Side-chain replacements in a minibinder against a lytic transglycosylase

The target was a lytic transglycosylase from Gammaproteobacteria.

Target sequence: MNKFNYFYCKSWFWSKKRPTEMWSEEQARQAHDECRTYTVLVNDRERPYAVIDVAGSTRFVGVTFLDDLLRESLSYHFKEVELGKLFLSMATHRYFDGDKDQVKLGNSYIFNESGQLIIRKQSFNPQSLAEVNSSTDVSGNYDKYPNFGEYDYLLKVER

Starting binder sequence: MDDKEFLKLLKKLKAENISEFIKEIKEIINNYDEETREKIIEFLEAFDITGDVNFDELRPYLVFKISQLPDEVKKVVKKILEKNV

Structure prediction before any mutation:
């Protein structure tokens, strides 16, 4: 048995912290098979552990982990770089001030396949941005594009 | 509206025109109901996170956010993008 339970929706409404429209497994499977966008809610329909956006038509898979207040604490952006192969192009960790929804600080790690790494530290209120260019081994940034219902390997917190 | 078309337009959007593009989007936001306004805000917040739309690795995320907009909004976003490229 998987450690995770999956529910499906058309999309997650981030500002309202709820799904826009709940979908059946069959609706989501049809969207997946047709390379249309659908969203996976991990473990709970109303308070998901994570939200996975599967957007075959835009060559994007997004994984967002939610904290106890359903705020976007950690996100992974994958792009499909060839059929069936994802590359982690961005990871963002967000910090919040107390119980507020406004992001206080965001740390982003932006990768390309040639091993470039851009580290962005972004502050809000007031806004500022600092960038550092570096290089890193990106061999661990690749994952398989998900088959329908098979998302557990995308939910790794250690990346 | 074609996601590939938005990808091409975002590649052409110059950094110097990003603030004007965002300003024009903000000017139309009040023409829409609350649910639609919130989706437009989510798209604008994606710009805040990505910073530079010319970065190849980040454009698929922005196109994904555009794809979440109602079709009538996508038409307007397309026109504003075309004006600023």

All structures and binding effects were predicted by computation, and none was measured.

The first variant, E35R/F64W, was predicted to be severely damaging relative to its parent, the starting design. Binder E35 had rested against target F13, and binder F64 against target T37, D53, A55 and F60. No reliable binding arrangement emerged, possibly because tryptophan was too bulky or the charge reversal was unsuitable.

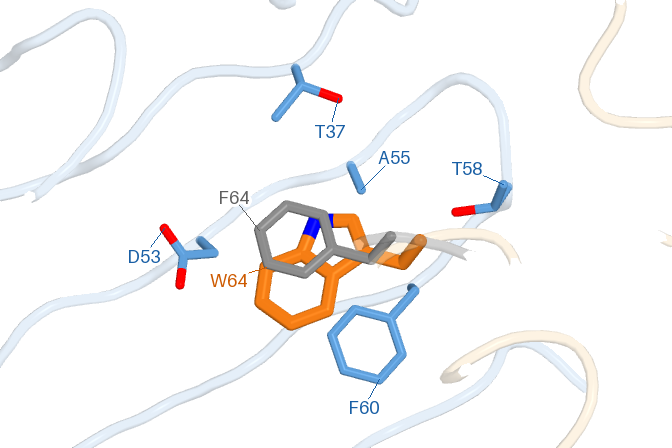
Binder F64W, with the old side chain in gray, the new in orange, and target T37, D53, A55, T58 and F60 in blue. Dashes in these pictures mark polar contacts in a single prediction; some don't hold up in repeat predictions, and the text doesn't count them.

With E38K/P60A, predicted affinity decreased. Binder K38 touched target S15 but lacked the glutamate's hydrogen bond to it and its packing against target F13. Binder A60 gained contact with target F60 and K79, which apparently did not offset losses that included the salt bridge from binder E34 to target K16.

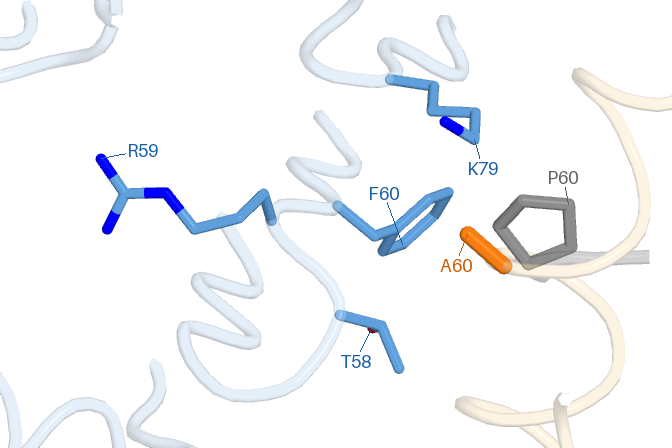
Binder P60A beside target T58, R59, F60 and K79.

D52A/S67R was computed to be highly unfavorable. In the parent, binder D52 had only grazed target R120, as binder S67 had target T58. Such marginal contacts did not explain why the variant could not be placed reliably.

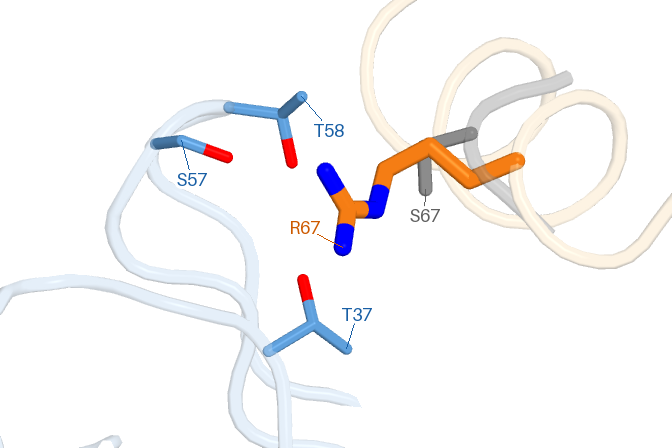
Binder S67R near target T37, S57 and T58.

E35D/F64L was predicted to be advantageous and became the parent. In helix 3, binder D35 kept the contact with target F13 and added salt bridges to target K16 and R18, a basic patch suited to a carboxylate. In helix 4, the smaller L64 retained target D53 and F60 while releasing T37 and A55, and binder Q68 gained a hydrogen bond to target D53. Either replacement could have supplied the benefit.

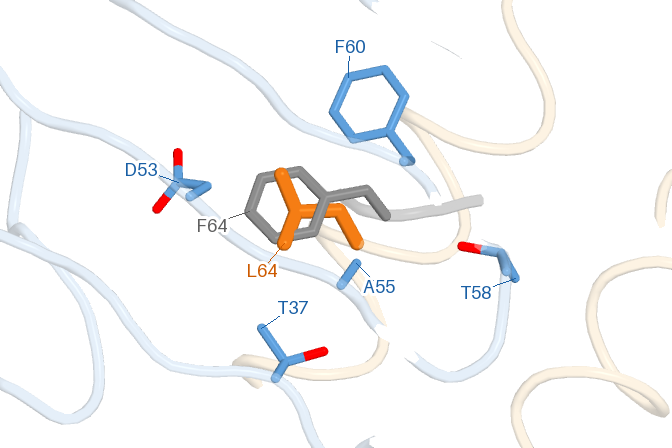
Binder F64L among target T37, D53, A55, T58 and F60.

Predicted affinity decreased sharply with E38F/K65E, which yielded no dependable complex. Phenylalanine could not reproduce the hydrogen bond from binder E38 to target S15, and its ring may have crowded target F13. Binder K65 had merely brushed target W14, although reversing its charge may also have mattered.

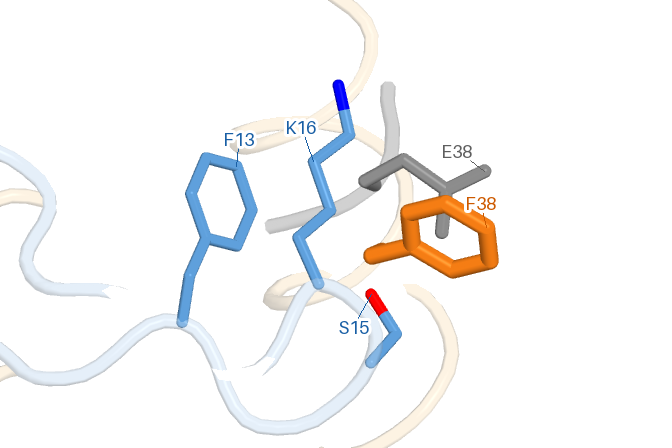
Binder E38F, superimposed on the parent's pose, with target F13, S15 and K16.

L13F/D35E was predicted to be tolerated, with essentially no change, and the parent was retained. Binder loop position 13 made no persistent target contact with either side chain. Binder E35 kept target F13 and the salt bridge to R18, while target K16 paired instead with binder E38, perhaps a compensating exchange.

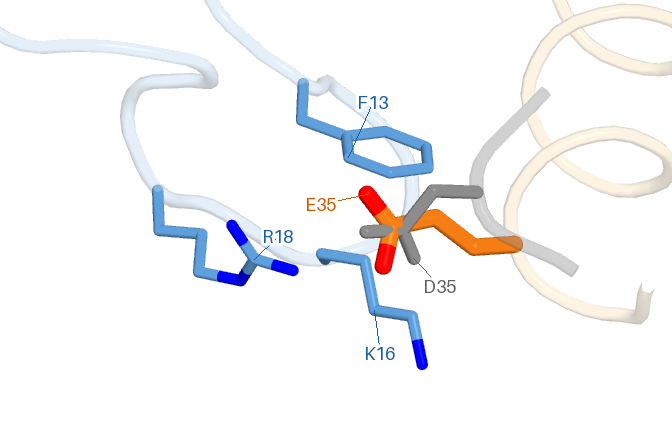
Binder D35E beside target F13, K16 and R18.

The variant L64S/Q68H was computed to be strongly unfavorable. Binder L64 had lain against target D53 and F60, while binder Q68 had touched target S11 and hydrogen-bonded to D53. No convincing complex remained, plausibly because serine offered too little nonpolar surface or histidine could not substitute for glutamine.

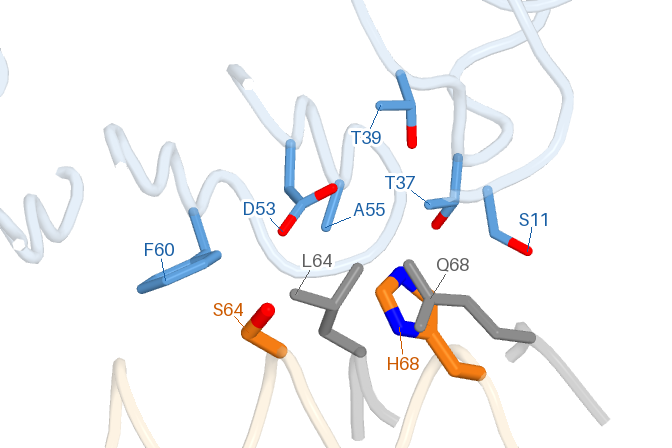
Binder L64S/Q68H with target S11, T37, T39, D53, A55 and F60.

With I49W/V53S, predicted affinity increased, and both replacements were carried forward. Binder I49 had scarcely reached target R120, whereas W49 lay against target T92, R94, V103, G106, Q122 and F124 and made a backbone hydrogen bond to R120. Its broad indole ring appeared well suited to this surface, formed mostly by strands. In the adjoining binder loop, S53 hydrogen-bonded to target E131, which valine had only skimmed, so the gain may have been shared.

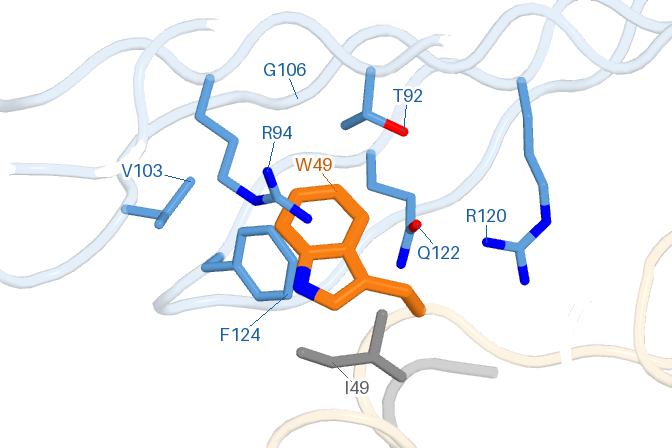
Binder I49W among target T92, R94, V103, G106, R120, Q122 and F124.

E57I/P60V was predicted to be very damaging. Binder E57 had formed a salt bridge with target K79 and a hydrogen bond with S89, and binder P60 had leaned on target F60. Neither new residue kept a stable target contact, and the binder shifted, suggesting that this part of helix 4 helped set its orientation.

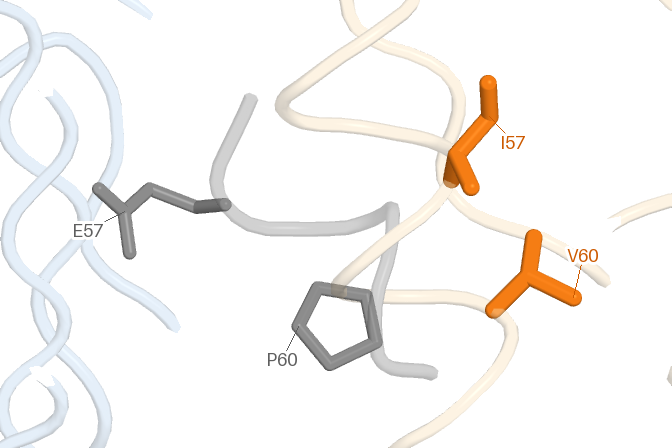
Binder E57I/P60V, with the parent superimposed on the variant's pose.

A large decrease in predicted affinity followed K4L/K65M. Binder K4 and K65 had made only glancing contact with target S57 and W14, respectively. Both replacements removed a positive charge, but the contacts gave no clear reason why the binding arrangement became uncertain.

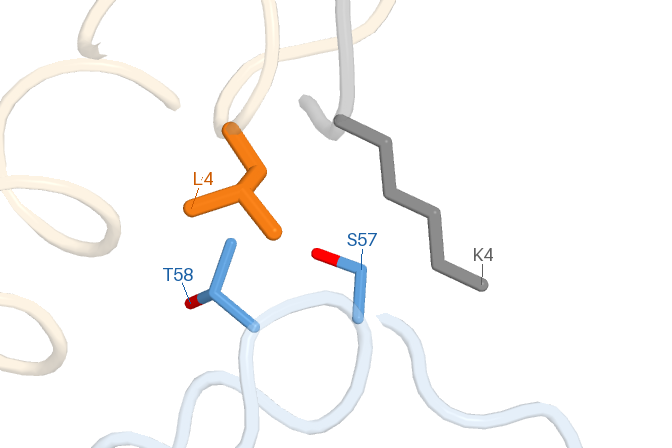
Binder K4L, superimposed on the parent's pose, near target S57 and T58.

K39M/L64A was computed to be markedly unfavorable and gave no reliable complex. Binder K39 had hydrogen-bonded to target S11 and rested on F13, and methionine lacked its amino group. Alanine at binder position 64 was probably too short to cover target D53 and F60, although the two effects were not separated.

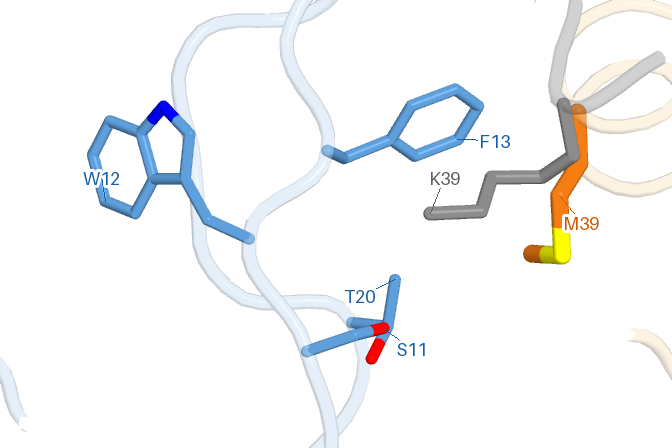
Binder K39M beside target S11, W12, F13 and T20.

For L7K/W49M, predicted affinity decreased steeply. Binder position 7 remained at the fringe of target T58. Binder M49 preserved the backbone hydrogen bond to target R120 but lost all of the tryptophan's packing. This pointed to the value of the ring, though a charge introduced into helix 1 could also have contributed.

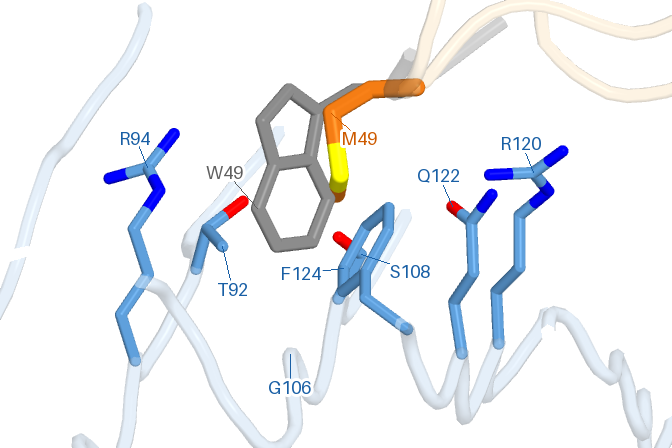
Binder W49M among target T92, R94, G106, S108, R120, Q122 and F124.

E38L/E57N was computed to be favorable and became the parent. Binder L38 gave up the hydrogen bond to target S15 but packed against both F13 and S15, placing a nonpolar side chain beside an aromatic ring. Binder N57 kept the hydrogen bond to target S89 without the salt bridge to K79, suggesting that the charge was dispensable. Binder E42 also gained a hydrogen bond to target S15, and binder D48 reached target F124, while binder E34 lost its salt bridge to target K16. Neither replacement was tested alone.

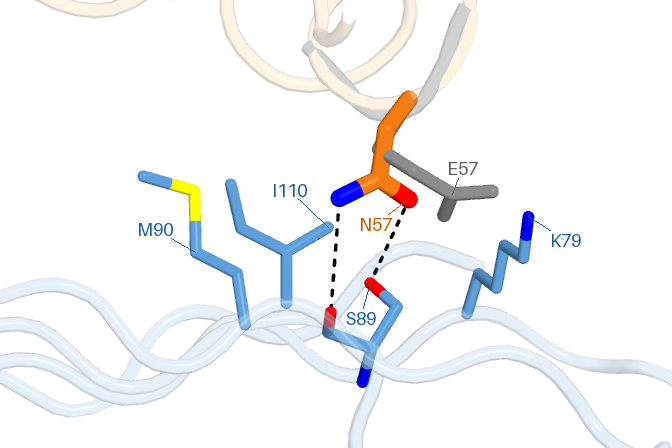
Binder E57N with target K79, S89, M90 and I110.

E42L/Y61F was predicted to be severely damaging, leaving the binder without a well-defined placement. Binder E42 had hydrogen-bonded to the backbone of target W14 and S15 and to the S15 side chain, a role leucine could not fill. Binder Y61 had contacted target F60 and H77. Because phenylalanine preserved that ring, loss of the carboxylate seemed the likelier cause, though the missing hydroxyl could not be excluded.

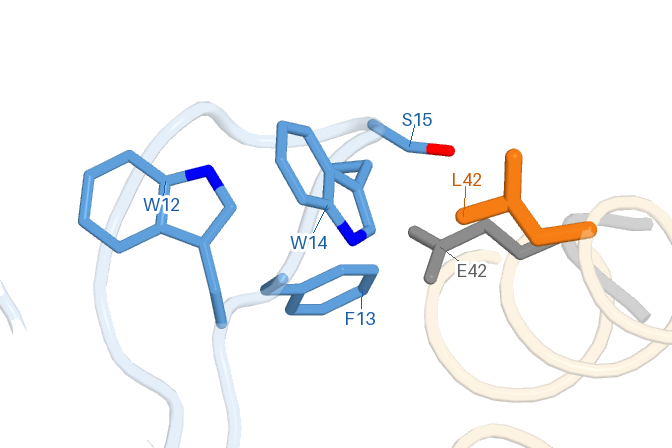
Binder E42L, superimposed on the parent's pose, with target W12, F13, W14 and S15.

Predicted affinity decreased greatly with D3E/G51S. The longer binder E3 lost the aspartate's hydrogen bond and packing with target S57, while binder S51, like glycine, hardly met the target. Binder D48 lost target Q122 and F124, and binder S53 lost a hydrogen bond to target R120. Replacing the flexible glycine may have distorted the loop, and new contacts elsewhere apparently did not compensate.

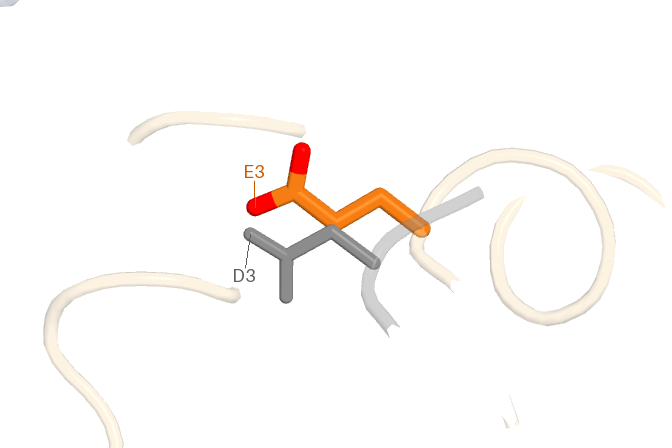
Binder D3E, with the parent superimposed on the variant's pose.

The best design overall carried E35D/E38L/I49W/V53S/E57N/F64L. It was computed to be far more favorable than the starting design, and its interface was modelled with confidence.

Final binder sequence: MDDKEFLKLLKKLKAENISEFIKEIKEIINNYDEDTRLKIIEFLEAFDWTGDSNFDNLRPYLVLKISQLPDEVKKVVKKILEKNV

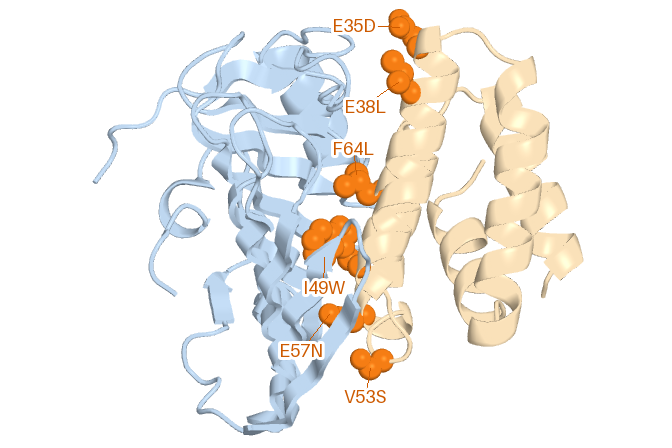
The final complex, with the target in pale blue, the binder in pale orange and side chains differing from the start as orange spheres.

Taken together, the predictions favored a binder that engaged both the target's strands and its loop from S11 to R18, although paired replacements left each individual preference an inference. Against the loop, they favored an acidic residue at binder position 35 near target K16 and R18, leucine at 38 and lysine at 39 against target F13, and glutamate at 42 to accept hydrogen bonds from the target backbone. Against the strands, they favored tryptophan at binder position 49, a small hydrogen-bonding side chain at 53, and a polar partner for target S89 at 57. Binder L58 covered target M90, binder P60, Y61 and a medium-sized nonpolar L64 gathered around target F60, and binder D3 held target S57.

The predictions disfavored variants with tryptophan, serine or alanine at binder position 64, lysine or phenylalanine at 38, methionine at 49, or nonpolar side chains at 39, 42 and 57. Variants altering binder G51, D52 or K65 also fared poorly, so sparse contact with the target did not mark a position as safe to replace.